The target is a DUF3263 domain-containing protein from Streptomyces.

Target sequence: MLNEPQPDPISDEPLDIAPRGFIGTEMQRATLHAELKATGVELGAYDRLIVDWLAGWDYPTVATIASLIRRAAHGPK

Starting binder: SDAVGAEFRSVLNVDGVEREYVGRAIPRGDSAVLSYIDKELGANIHVVISKSGKLAKVSLLLPDRVKSAEAEIEDDSALLVLSDTITLILEKQ

Modelled complex:
């Protein structure tokens, strides 16, 4: 993606504002799958379909979902 | 130049069937987003436009598959090629 803002990292903390960034779908897909893999959750075919659909969304949405997955698995309880 | 709050026309072709959507892009961080539901195709279409208005991407959910594409916006228009038989034309109004 040419000349677009660098993405904020996936947050370990609750988000009060939209993360910055615009990145491609494959990078966002990789991010979601990495966070899901870290949970040990098993993905069925429909889970993968929906994750792939969401991976093409805006970075603030994907980064928020990734942050939620991470925090549910490893973050402060 | 700014995509936020701009009206866009989106023309989806799925296997020779054409659908048209018009919407105003909603701000989302460094992006502007359009979301469409097409009950006849069973489709959810999510279009993301960079704030600069230079790049676009689309995620298309159909009943049994997902397709995505990315393209540059040139002269207020982009052609997003999702597959050999699926395209989205995005035009700023």
């Amino acid at each position: 993606m040419l000349n677009e803002p660098q993405p904020d990292p996936i947050s370990d903390e609750p988000l009060d504002i939209a993360p910055r960034g615009f990145i491609g779908t494959e990078m966002q897909r990789a991010t979601l799958h990495a966070e899901l893999k870290a949970t040990g959750v098993e993905l069925g075919a429909y889970d993968r379909l929906i994750v792939d659909w969401l991976a093409g969304w805006d970075y603030p949405t994907v980064a928020t979902i990734a942050s939620l997955i991470r925090r549910a698995a490893h973050g402060p309880k | 130049s700014d995509a936020v709050g701009a009206e866009f026309r989106s023309v989806l072709n799925v296997d020779g069937v054409e659908r048209e959507y018009v919407g105003r892009a909603i701000p989302r961080g460094d992006s502007a987003v359009l979301s469409y539901i097409d009950k006849e195709l069973g489709a959810n279409i999510h279009v993301v436009i960079s704030k600069s208005g230079k790049l676009a991407k689309v995620s298309l959910l159909l009943p049994d598959r997902v397709k995505s594409a990315e393209a540059e916006i040139e002269d207020d228009s982009a052609l997003l090629v999702l597959s050999d038989t699926i395209t989205l034309i995005l035009e700023k109004q």

All structures and effects on binding described here are computed predictions, and none has been checked by experiment.

## Design 1: K57P

Binder K57, on strand 5, rests against target F22 and hydrogen bonds to the Q28 side chain and the backbone of I23 and W57. With proline here, the design scores far below the start, which remains the running best. The model finds no reliable binding pose. Proline cannot reach those polar partners and fits poorly in a strand, so both effects probably contribute.

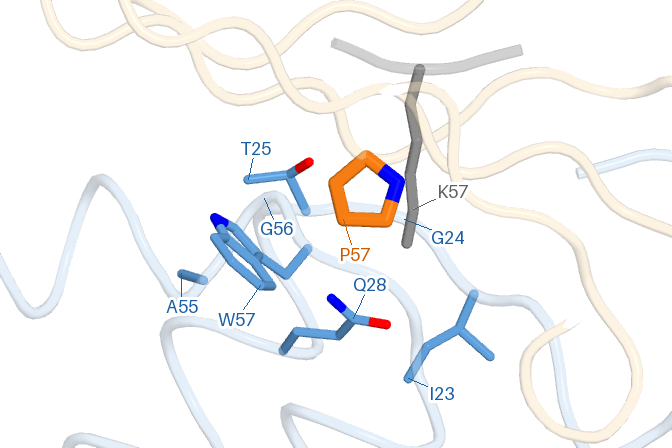
K57P overlaid on the starting pose near target I23, Q28 and W57, with the old side chain gray, the new one orange and target residues blue. Only one of the repeated predictions is pictured each time, with dashes for its possible hydrogen bonds; the discussion ignores those that don't recur across predictions.

## Design 2: L55K

Binder L55, also on strand 5, lies against target M1, E4 and F22. Lysine is far inferior by the score, and the complex can no longer be placed with confidence. A positive charge near E4 looks attractive, but a flexible, charged chain may be a poor cover for M1 and F22.

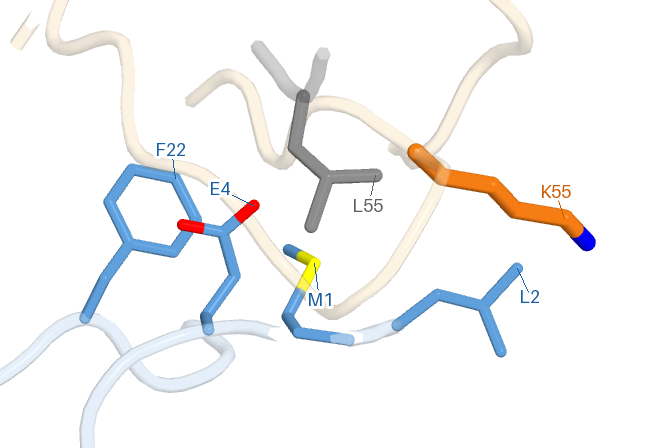
L55K overlaid on the starting pose beside target M1, L2, E4 and F22.

## Design 3: V33Y

On strand 3, binder V33 touches target D58. The tyrosine version scores below the running best. Y33 makes no consistent contact with the target, which suggests that the ring is too large to settle where valine sat.

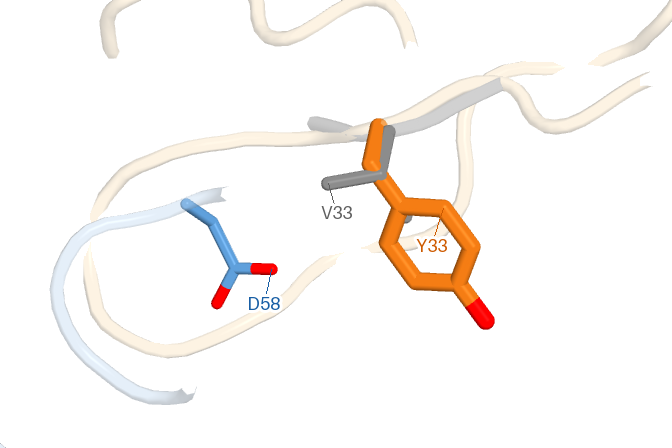
V33Y next to target D58.

## Design 4: S50I

Binder S50, on strand 4, hydrogen bonds to target E4 and sits against F22. Isoleucine puts the design far below the running best, with no trustworthy pose. It removes the hydroxyl that pairs with E4 and adds branched bulk, likely in a spot with little room.

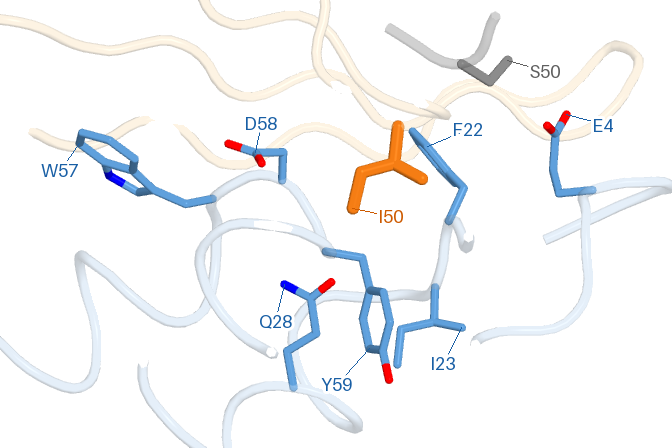
S50I overlaid on the starting pose among target E4, F22, W57 and D58.

## Design 5: R28Q

From strand 2, binder R28 touches target D58 and P60, forming a salt bridge with D58 and a hydrogen bond to T61. Glutamine leaves the score about level, and the swap is not kept. Q28 in the binder merely touches D58, while binder H46 gains a hydrogen bond to that aspartate. The salt bridge seems dispensable, perhaps because H46 compensates.

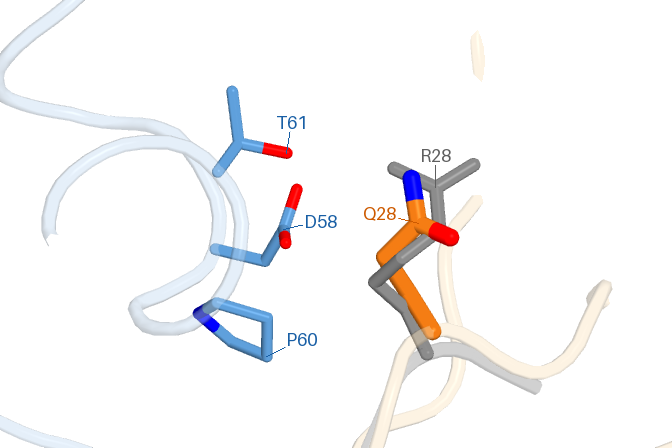
R28Q with target D58, P60 and T61.

## Design 6: H46I and L61V

Binder H46, on strand 4, leans on target W57, and binder L61, on strand 5, meets target L49 and W53. Swapped together for isoleucine and valine, they give a design far inferior by the score, whose pose is uncertain. Contact with both tryptophans may suffer, but the loss cannot be assigned to either swap alone.

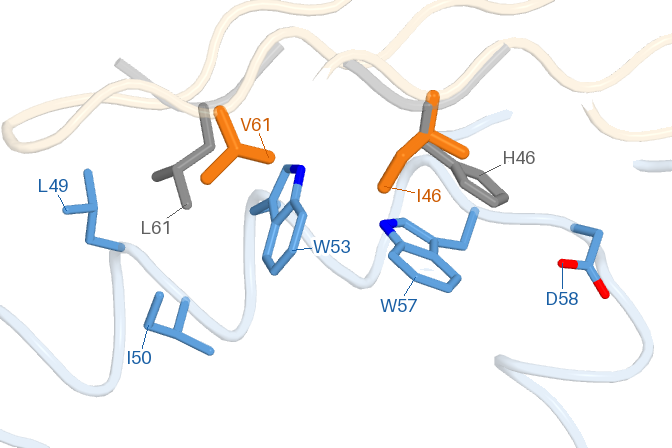
H46I and L61V overlaid on the starting pose near target L49, W53 and W57.

## Design 7: E70F

Binder E70, on strand 6, touches target G24 and hydrogen bonds to both the backbone and side chain of T25. Phenylalanine scores about the same as the running best and is left behind. The ring contacts target M1 and F22 instead. Elsewhere, binder H46 bonds to D58 and binder V48 loses W57. The new nonpolar contacts may roughly offset what is lost.

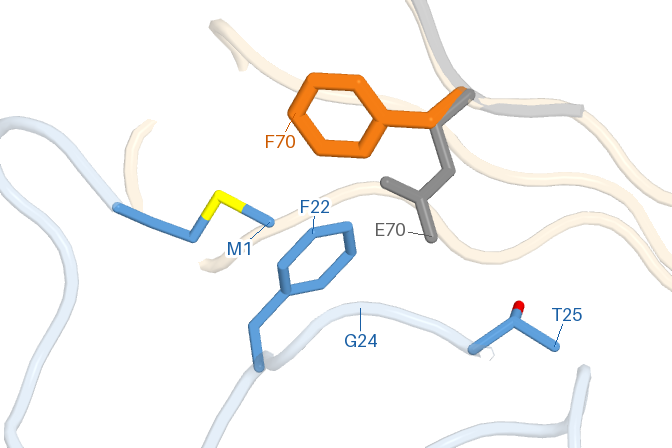
E70F with target M1, F22, G24 and T25.

## Design 8: L61G

This swap removes the binder side chain that covers target L49 and W53. The result is inferior by the score. G61 only grazes W53, and a new hydrogen bond from binder H46 to D58 does not make up the difference. Exposing this nonpolar patch is the likely cost, and glycine may also loosen the strand.

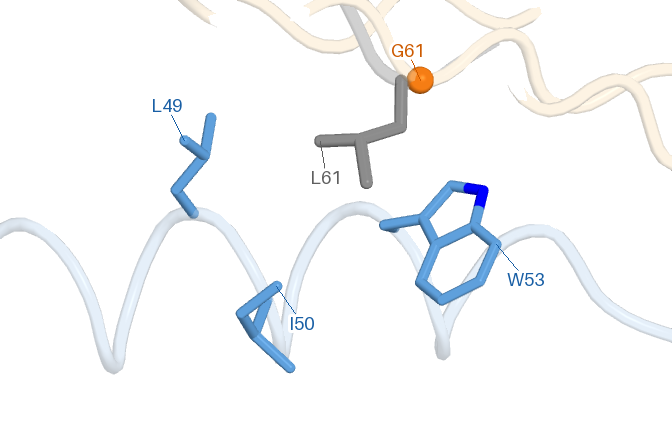
L61G facing target L49, I50 and W53.

## Design 9: L60M

Binder L60, on strand 5, has only marginal contact with target W53. Methionine makes no real difference to the score, so the start is still the running best. M60 is equally peripheral, as expected if it points away from the target, since neighbors along a strand face opposite ways.

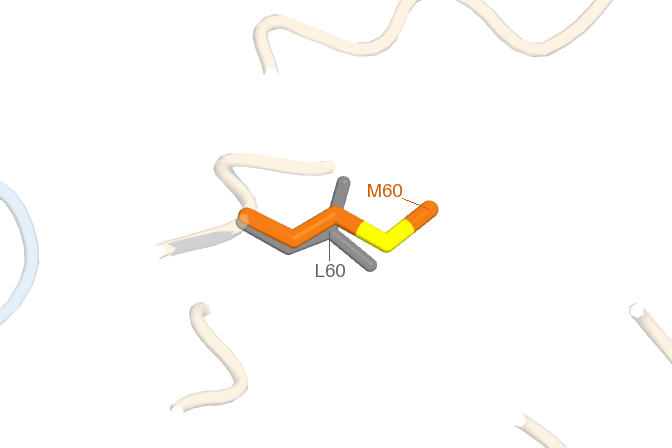
L60M, with no target residue near enough to be drawn.

## Design 10: V33N

Binder V33, which touches target D58, now becomes asparagine. This design scores above the start and becomes the running best. N33 keeps the contact and adds a hydrogen bond to D58. Nearby, binder D30 gains a salt bridge with target R20, and binder S31 meets F22. A compact amide plausibly suits the carboxylate better than nonpolar valine or bulky tyrosine.

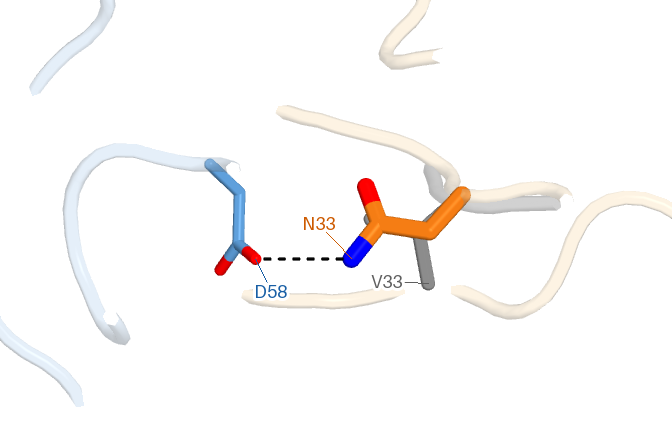
V33N next to target D58.

## Design 11: G5Y and E70D

Binder G5, on strand 1, has no lasting target contact, and in the running best E70 bonds only to the backbone of target T25. The pair of swaps is superior by the score, and both are carried forward. D70 bonds to the side chain of T25 as well as its backbone, and binder S59 gains contact with W53. Y5 stays off the target. The shorter acid may fit T25 better, or tyrosine may steady the strand, but neither swap is tested alone.

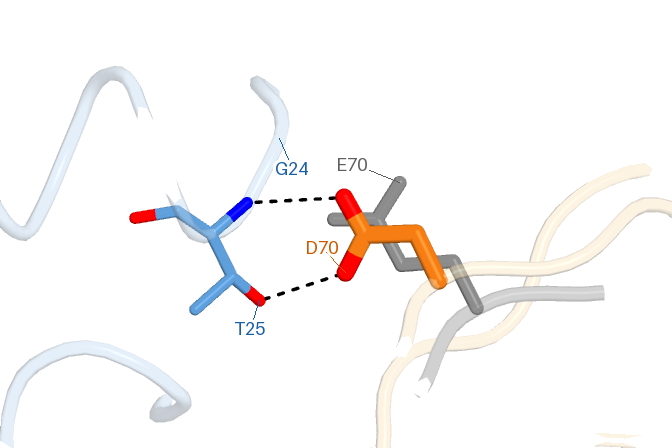
E70D beside target G24 and T25.

## Design 12: L55H

Binder L55 still sits against target M1, E4 and F22. With histidine, the design scores above the running best and replaces it. H55 touches L2, E4 and F22 and hydrogen bonds to E4. Its ring probably combines what leucine and lysine offer separately: a compact surface for F22 and a polar group for E4.

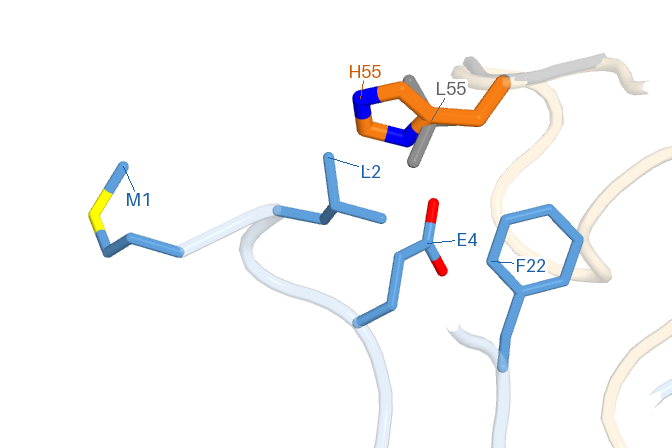
L55H with target M1, L2, E4 and F22.

## Design 13: K57R

In the running best, binder K57 touches target F22 and G24 and bonds to Q28 and the backbone of I23 and W57. Arginine is inferior by the score. It keeps those hydrogen bonds and adds one to the backbone of G56, but trades the G24 contact for G56. The contacts do not explain the drop, though the wider tip may fit less comfortably.

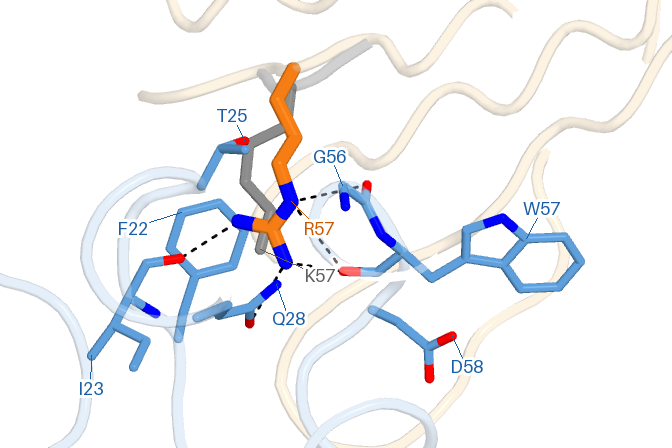
R57 replacing binder K57 among target F22, I23, Q28, G56 and W57.

## Design 14: S52N

Binder S52, in a loop, hydrogen bonds to target E4. The asparagine design scores below the running best. N52 bonds to the backbone of target N3 instead, while binder V48 picks up F22 and binder H55 and D70 pick up M1. Losing the bond to E4 seems to outweigh these additions.

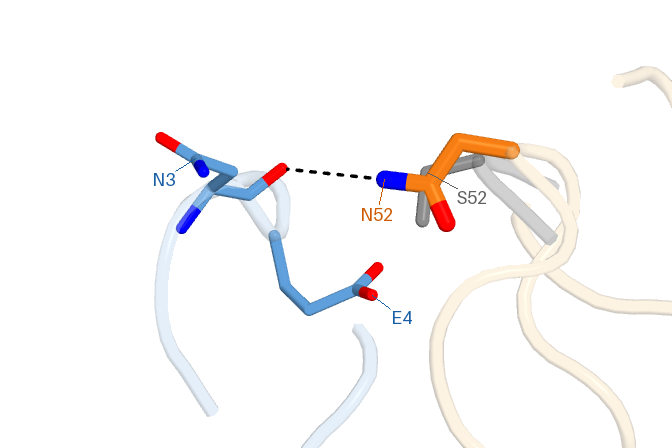
S52N near target N3 and E4.

## Design 15: K57W

Tryptophan replaces the binder lysine that touches target F22 and G24 and bonds to I23, Q28 and W57. The score falls far below the running best, and no dependable pose emerges. A rigid indole is probably too bulky here, and it cannot reproduce the bonding of a flexible ammonium group.

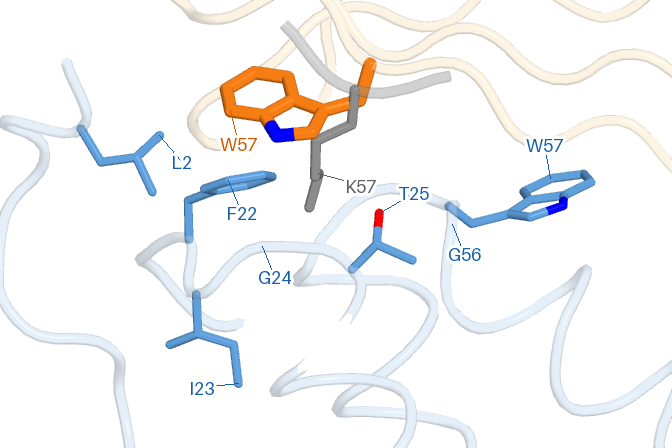
K57W with target F22, I23, G24, G56 and W57.

## Design 16: V66L

On strand 6, binder V66 contacts target L49, D52 and W53. Leucine is inferior by the score. L66 loses L49, and binder S59 loses both its bond to the W53 backbone and its contact with G56, although binder H46 gains W53. The longer side chain may nudge the sheet out of position against this helix.

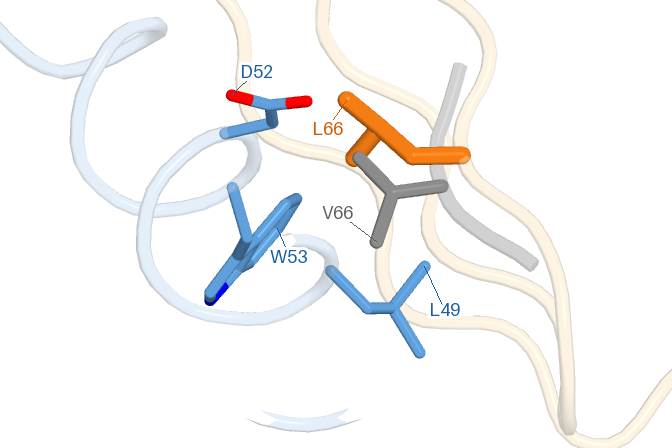
V66L against target L49, D52 and W53.

## Design 17: R28K

Binder R28 currently has a salt bridge with target D58 and a hydrogen bond to T61. Lysine scores on a par with the running best, so arginine stays. K28 retains both bonds and touches D58 and P60, while binder S31 loses F22. Together with the glutamine result, this suggests a position tolerant of long polar side chains.

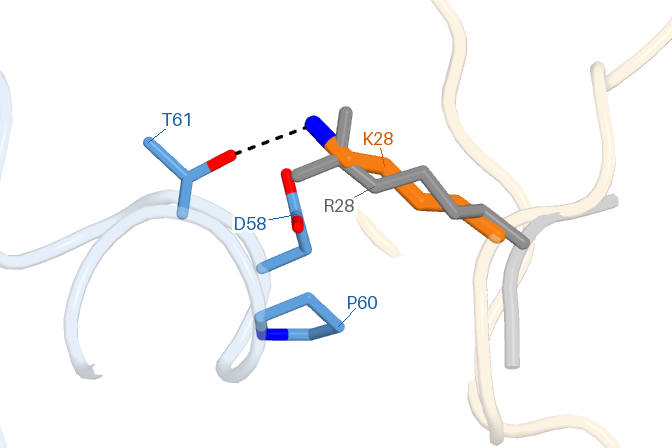
R28K with target D58, P60 and T61.

## Design 18: L61M

Methionine takes the place of binder L61 against target L49 and W53. The score is essentially unchanged, and leucine is retained. M61 contacts W53 but not L49. Since glycine scores lower and methionine does not, covering W53 may be this position's main job.

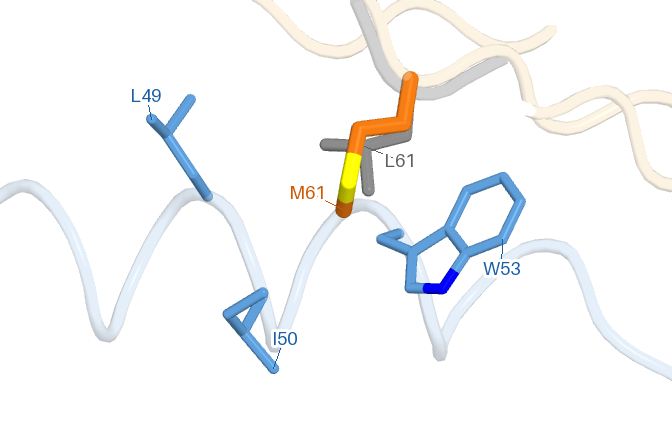
L61M facing target L49, I50 and W53.

## Design 19: K57P

Proline is tried in the running best, where binder K57 touches target F22 and G24 and bonds to I23, Q28 and W57. The design is far inferior by the score. This time there is a pose, in which P57 touches only F22. Binder H55 also loses L2 and its bond to E4, and S31 loses F22. Contacts gained by binder R28, H46 and V48 apparently cannot replace the lysine's hydrogen bonds.

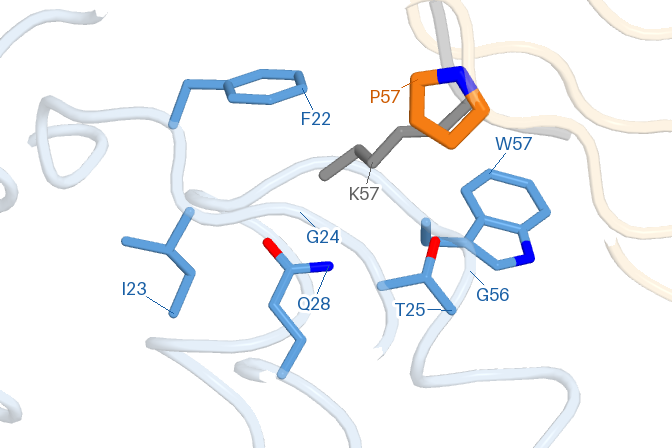
K57P among target F22, I23, G24, Q28 and W57.

## What the target wants

The overall best is design 12, which carries G5Y, V33N, L55H and E70D. It scores far above the start and has a confidently predicted interface.

Final binder: SDAVYAEFRSVLNVDGVEREYVGRAIPRGDSANLSYIDKELGANIHVVISKSGKHAKVSLLLPDRVKSADAEIEDDSALLVLSDTITLILEKQ

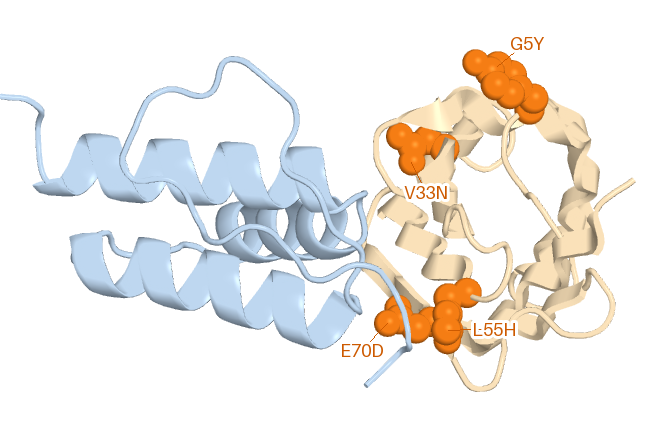
The final complex, with the target pale blue, the binder pale orange and side chains that differ from the start as orange spheres.

The predictions favor lysine at binder position 57, where it bonds to target Q28 and the backbone of I23 and W57. Even arginine falls short. Around target E4 and F22, they favor serines at binder positions 50 and 52 and histidine at 55, all bonding to E4. Target D58 is best served by asparagine at 33, while binder position 28 accepts arginine, lysine or glutamine.

Against target L49 and W53, the models prefer valine at binder position 66 and leucine or methionine at 61. Aspartate at 70 pairs with target T25, though its benefit is only seen alongside Y5. Binder H46 and V48 cover target W57, and N44 and S59 meet W53, but none of these is varied alone.

For predicted binding, avoid proline or tryptophan at 57, isoleucine at 50, lysine at 55 and the H46I and L61V combination. Enlarging the side chain to tyrosine at 33, asparagine at 52 or leucine at 66 also costs, as does stripping 61 to glycine. Overall, the predictions favor closely fitting hydrogen bond donors at the target's polar groups and moderately sized nonpolar side chains over W53.